# Nanobody variants against a bacterial DUF433 domain-containing protein

Target, a DUF433 domain-containing protein: MNWKAHIYSNPKILLGKPVIQGTRISVEFVLGLFSEGWTQQQILENYPTLNAKSIQAVFAFAAE

Starting nanobody (numbered sequentially, like the target): EVQLVESGGGLVQAGGSLRLSCAASGFTFILYVMDWYRQAPGKQRVVVASIDAHGNAEYSNSVKGRFTISRDNAKNTVYLQMNSLKPEDTAVYYCAASSFDTDDDDLIYWGQGTQVTVSS

Structure prediction before any mutation:
Amino acid sequence: MNWKAHIYSNPKILLGKPVIQGTRISVEFVLGLFSEGWTQQQILENYPTLNAKSIQAVFAFAAE
Amino acid sequence: EVQLVESGGGLVQAGGSLRLSCAASGFTFILYVMDWYRQAPGKQRVVVASIDAHGNAEYSNSVKGRFTISRDNAKNTVYLQMNSLKPEDTAVYYCAASSFDTDDDDLIYWGQGTQVTVSS
Repeated sequence: MNWKAHIYSNPKILLGKPVIQGTRISVEFVLGLFSEGWTQQQILENYPTLNAKSIQAVFAFAAE
Repeated sequence: EVQLVESGGGLVQAGGSLRLSCAASGFTFILYVMDWYRQAPGKQRVVVASIDAHGNAEYSNSVKGRFTISRDNAKNTVYLQMNSLKPEDTAVYYCAASSFDTDDDDLIYWGQGTQVTVSS
């Protein structure tokens, strides 16, 4: 489990909601895209600061 | 040119309501997190509400249940509905825009601010 290198919280960013490191993209936002039927490829094409490890970290975080 | 223009501030009695608006231009609105900050006299500017491009909102404990942030992506506008106002809500309220691609605070765009004064 390696999500701690990729996900953090900052009170100034979405009032402390967990976000992907270096961004203001929350775990909740990414999971929401999947629930709307987005594929991983669509997410990475529209949010180029994300990568496959960012997506893996989102799911690892949510599984804990 | 990025512009954020707040409106709707004013003087209101405690228990009253105000609705702030922030018209945004010069950037792709749906790529930005929108925030409302406030700065009371002698205090640091602090975030009170935040909303992402899908409309997911978060609030500070001091305003939760009383304030509602919303956005209209078609009009490039963010709103703050302020209910049950208290004298401690007196502050200059700032609209802020931050790209979701960075957590760098130096890249936050700021409006000029709008004064809200709540009389007791």

All structures and outcomes were computed from models of the complex, and none was confirmed by experiment.

## Round 1: H54L

Binder H54, in CDR2, lay against target F29 and L33. Swapping in H54L was predicted to make the nanobody a stronger binder, and the variant became the reference.

L54 kept both contacts and added target G32. Binder A53 also reached F29, while binder V33 and E58 lost contact with target R24 and L14, respectively. Leucine probably suited this nonpolar helix surface better than the more polar histidine.

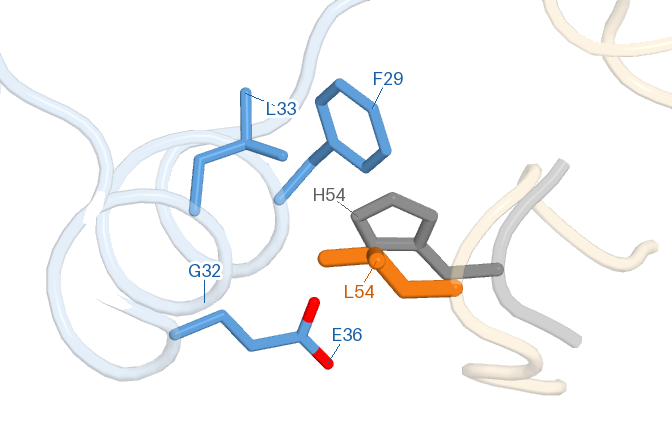
H54L beside target F29, G32 and L33, with the old side chain in gray, the new one in orange and target residues in blue. In every panel, a dashed line is a polar contact in that particular model; the text counts only contacts that most of the models share.

## Round 2: F100W

Binder F100, in CDR3, formed a backbone-to-backbone hydrogen bond with target R24 and rested against R24, I25, F29 and Y47. Predicted binding with F100W worsened, and the reference was retained.

W100 kept the hydrogen bond and still touched I25 and Y47, but traded its packing against R24 and F29 for target P48 and T49. The larger ring may not have fitted where phenylalanine sat.

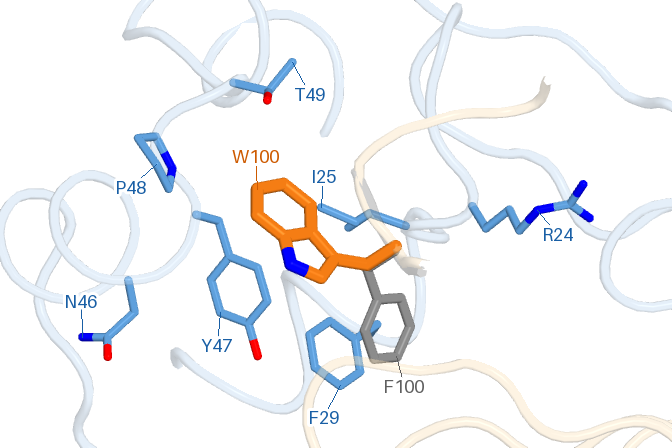
F100W among target R24, I25, F29, Y47, P48 and T49.

## Round 3: L31Y and L54E

Two changes were made together. Binder L31, in CDR1, only grazed target N46 and Y47, while L54, in CDR2, covered target F29, G32 and L33. The takeaway for L31Y with L54E was that modelled binding deteriorated sharply, and neither was kept.

The variant could not be placed reliably on the target. Burying a charged E54 against a nonpolar patch near acidic target E28 was a plausible cause, but its effect could not be separated from that of the bulkier Y31.

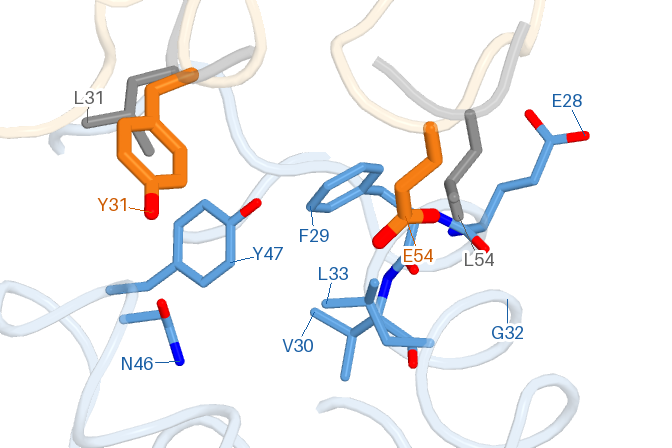
L31Y and L54E laid onto the earlier design's pose, near target E28, F29, L33, N46 and Y47.

## Round 4: D103P

Binder D103, in CDR3, hydrogen-bonded to target Y8 and lay against target G22, with which it shared a backbone hydrogen bond. When the binder took on D103P, its predicted engagement with the target was severely impaired, and the change was dropped.

No dependable binding geometry emerged. Proline has neither a carboxylate nor a backbone NH and restricts the shape of a loop, so it may have disrupted both hydrogen bonds.

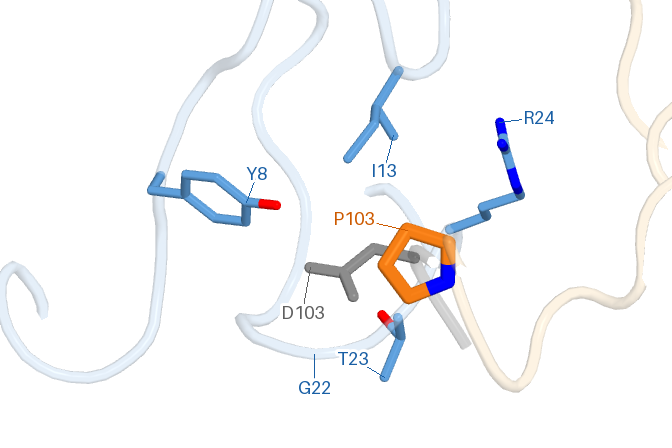
D103P near target Y8, G22 and T23.

## Round 5: N56Y

Binder N56, in CDR2, touched target E28. The N56Y variant was expected to bind about as well as the reference and was not carried forward.

Y56 extended across target E28, F29 and G32. Binder E58 meanwhile lost both its salt bridge to target K17 and its proximity to the like-charged E28. These gains and losses may have cancelled.

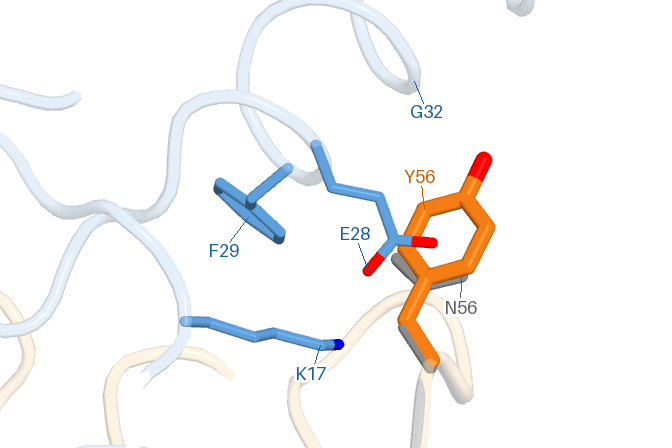
N56Y with target K17, E28, F29 and G32.

## Round 6: L54I

Binder L54, in CDR2, contacted F29, G32 and L33 on the target helix. Weaker binding was computed for L54I, so leucine stayed.

I54 held F29 and G32 but no longer reached L33. Elsewhere, binder D103 met target T23, and binder D52 was no longer close to target E28. Because the two isomers are similarly hydrophobic, shape was the likely cause: isoleucine branches nearer the backbone and appeared to cover less of the patch.

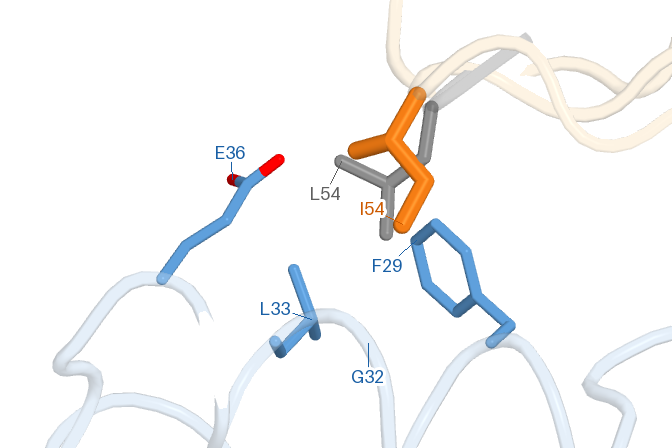
L54I beside target F29, G32 and L33.

## Round 7: E58Q

Binder E58, in CDR2, touched target L15 and K17 and formed a salt bridge with K17, but also sat near the negative charge of target E28. Swapping in E58Q left an equally good binder in the prediction, and the reference stood.

Q58 still touched L15 and K17. The neutral amide removed an attraction and a repulsion together, which may have roughly balanced.

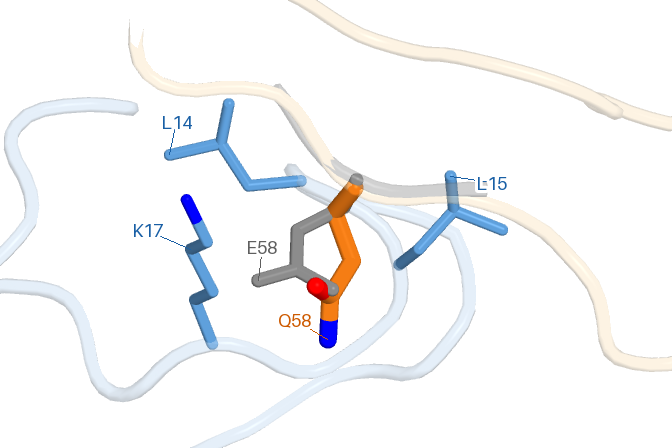
E58Q with target L14, L15 and K17.

## Round 8: A53M

Binder A53, in CDR2, sat against target F29. Modelled binding with A53M held about level, and alanine was retained.

M53 likewise touched only F29. Binder E58 gained contact with target L14, and binder D103 gained a hydrogen bond to the target G22 backbone, but binder D52 and L54 lost target F29 and G32, respectively. The flexible methionine seemed to be accommodated by local rearrangement without net benefit.

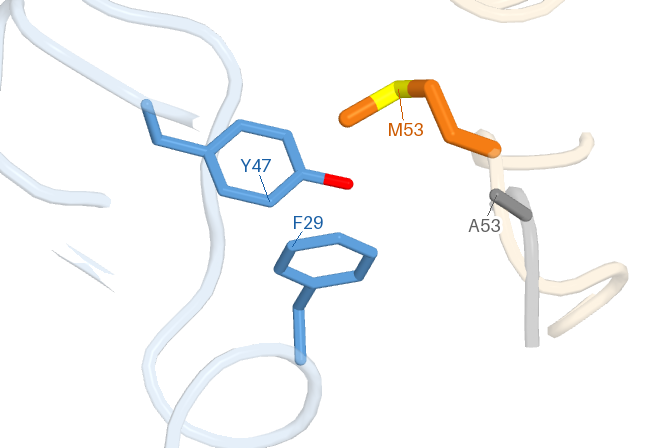
A53M near target F29 and Y47.

## Round 9: A53Y

The same CDR2 alanine, whose methyl group faced target F29, was changed to tyrosine. For A53Y, the prediction was that binding deteriorated greatly, and the reference was unchanged.

The model gave no trustworthy arrangement of the complex. Unlike methionine, a rigid aromatic ring probably could not bend away from F29.

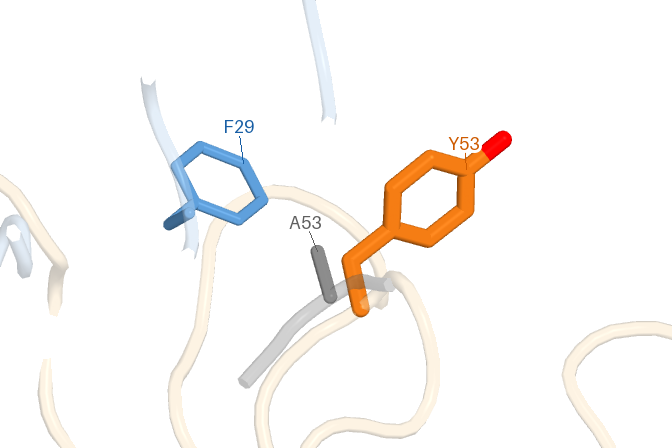
A53Y beside target F29.

## Round 10: D52G

Binder D52, in CDR2, leaned on target F29 and lay near the like-charged target E28. With D52G in the binder, engagement was predicted to be heavily impaired, so aspartate stayed.

The position of the variant on the target was uncertain. Any relief of repulsion was apparently outweighed, perhaps because glycine gave up the F29 contact and loosened the loop carrying binder A53 and L54.

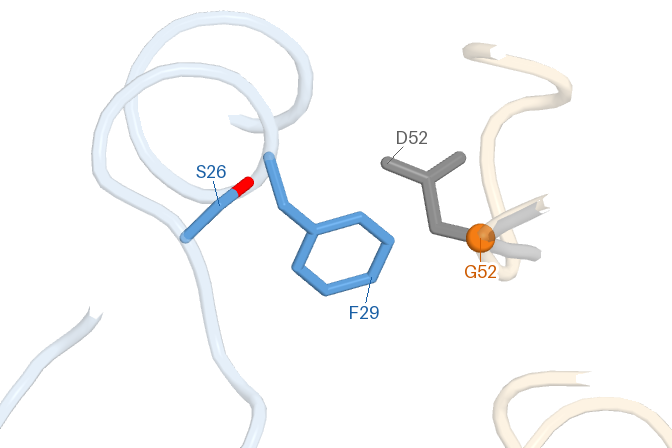
D52G laid onto the earlier design's pose, with target S26 and F29.

## Round 11: D105E

In the reference, binder D105, in CDR3, formed a salt bridge with target R24. The D105E variant was expected to bind more tightly and became the reference, carrying H54L with it.

E105 paired with target K12 instead. The charge was the same, so the extra methylene may have allowed a better-placed ion pair, although the exchange of partners did not by itself explain the gain.

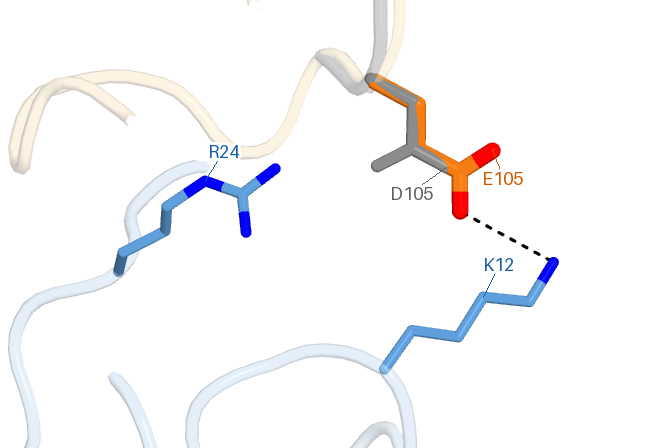
D105E with target K12 and R24.

## Round 12: E58A

Binder E58, in CDR2, still touched target L15, paired with target K17 and lay near target E28. Much tighter binding was computed for E58A, which joined the reference.

A58 retained the L15 contact, and the backbone of neighbouring binder A57 gained a hydrogen bond to K17. Since E58Q had made little difference, removing the charge was unlikely to be the whole explanation. The short side chain probably also let K17 approach the binder backbone.

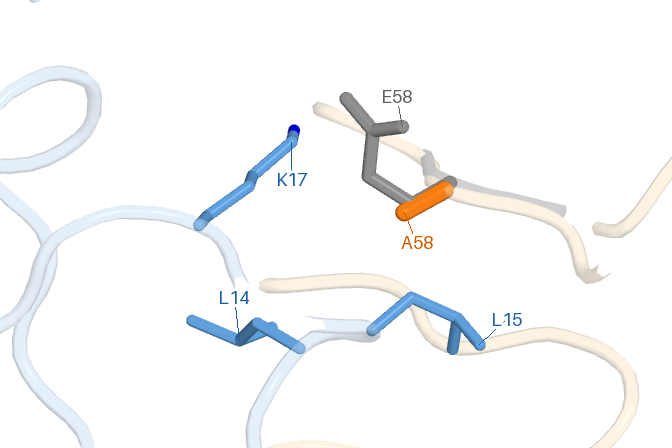
E58A near target L14, L15 and K17.

## Round 13: S98T

Binder S98, in CDR3, rested against target R24. Swapping in S98T was predicted to give a weaker binder, and the change was set aside.

T98 still touched R24, but binder F100 lost its packing against that arginine. The added methyl group may have crowded R24 out of a favorable position.

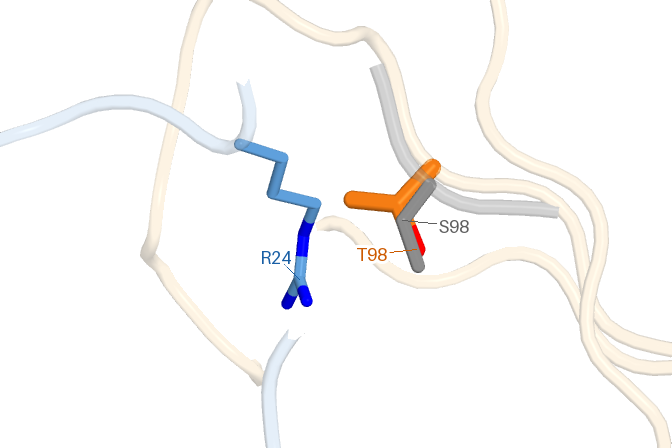
S98T beside target R24.

## Round 14: S98G

The same CDR3 serine, in contact with target R24, was changed to glycine. Predicted binding with S98G improved, and this variant became the reference.

G98 itself hardly met R24, but binder V33 and I108 both gained contact with it, while binder L31 lost target Y47. Together with the threonine result, this suggested that less bulk at position 98 let the arginine settle against the surrounding binder side chains.

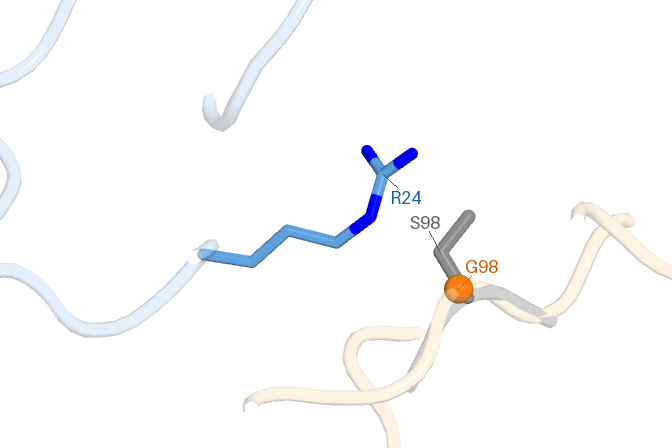
S98G beside target R24.

## Round 15: F100A

Binder F100, in CDR3, touched target R24, I25, F29 and Y47 and shared a backbone hydrogen bond with R24. The takeaway for F100A was that computed binding held roughly steady, so the reference kept F100.

A100 preserved the hydrogen bond and the I25 and Y47 contacts. Binder L31 regained Y47, and binder D101 gained contact with target P48 and a backbone hydrogen bond to target T49. The ring appeared dispensable, perhaps because nearby residues compensated.

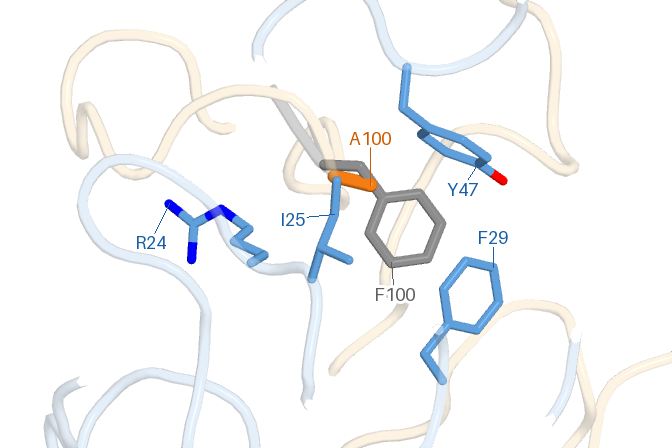
F100A among target R24, I25, F29 and Y47.

## Round 16: F100A and D101L

Two adjacent CDR3 residues were changed. Binder F100 had the contacts just described, whereas D101 only skimmed target G22, T23 and T49. When the binder took on F100A and D101L, its predicted engagement was enhanced, and both were carried forward.

A100 kept the R24 hydrogen bond and touched I25, while L101 lay across target Y47, P48 and T49. Binder L31 and D103 gained target Y47 and T23, respectively. Because F100A alone had been neutral, the gain probably came from leucine covering this largely nonpolar loop surface. Whether it needed the room left by F100A was not tested.

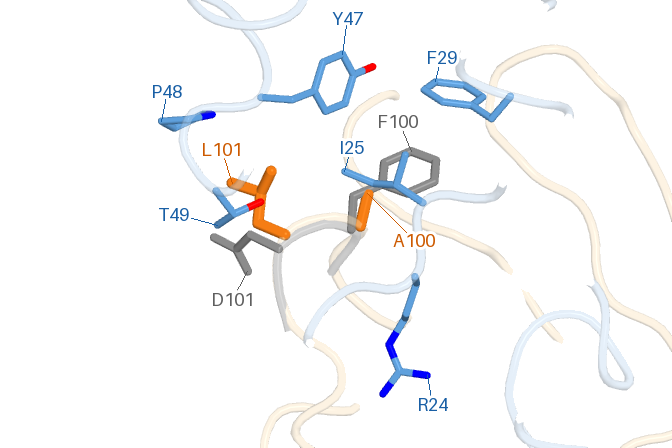
F100A and D101L with target R24, I25, Y47, P48 and T49.

## Final design

The best design overall: EVQLVESGGGLVQAGGSLRLSCAASGFTFILYVMDWYRQAPGKQRVVVASIDALGNAAYSNSVKGRFTISRDNAKNTVYLQMNSLKPEDTAVYYCAAGSALTDDEDLIYWGQGTQVTVSS

It carried H54L, E58A, S98G, F100A, D101L and D105E. Its interface was modelled with confidence, and its predicted binding was far better than that of the starting nanobody.

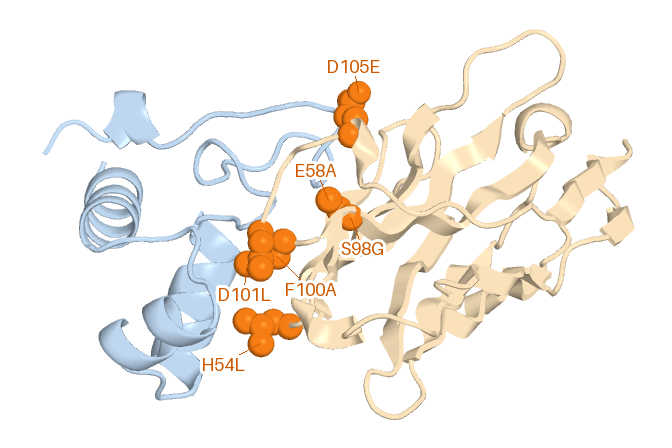
The whole final complex, with the target in pale blue, the binder in pale orange and side chains that differ from the start as orange spheres.

## What the predictions favored

Against the target helix bearing F29, G32 and L33, the predictions favored leucine at binder position 54 over histidine or isoleucine, supported by D52 and a small or flexible residue at 53. Along target Y47 to T49, they favored leucine at binder position 101, with alanine sufficient at 100.

Near target K17 and R24, room appeared to matter most: alanine was preferred at binder position 58 and glycine at 98. The polar contacts of the best design included hydrogen bonds from the backbone of binder A57 to K17, from the backbones of binder A100 and T102 to R24, and from binder D103 to target Y8 and G22. Glutamate at binder position 105 paired with target K12.

The binder changes to avoid were tyrosine at 53, threonine at 98 and tryptophan at 100, all of which added bulk, along with glycine at 52, proline at 103 and the combination of L31Y with L54E.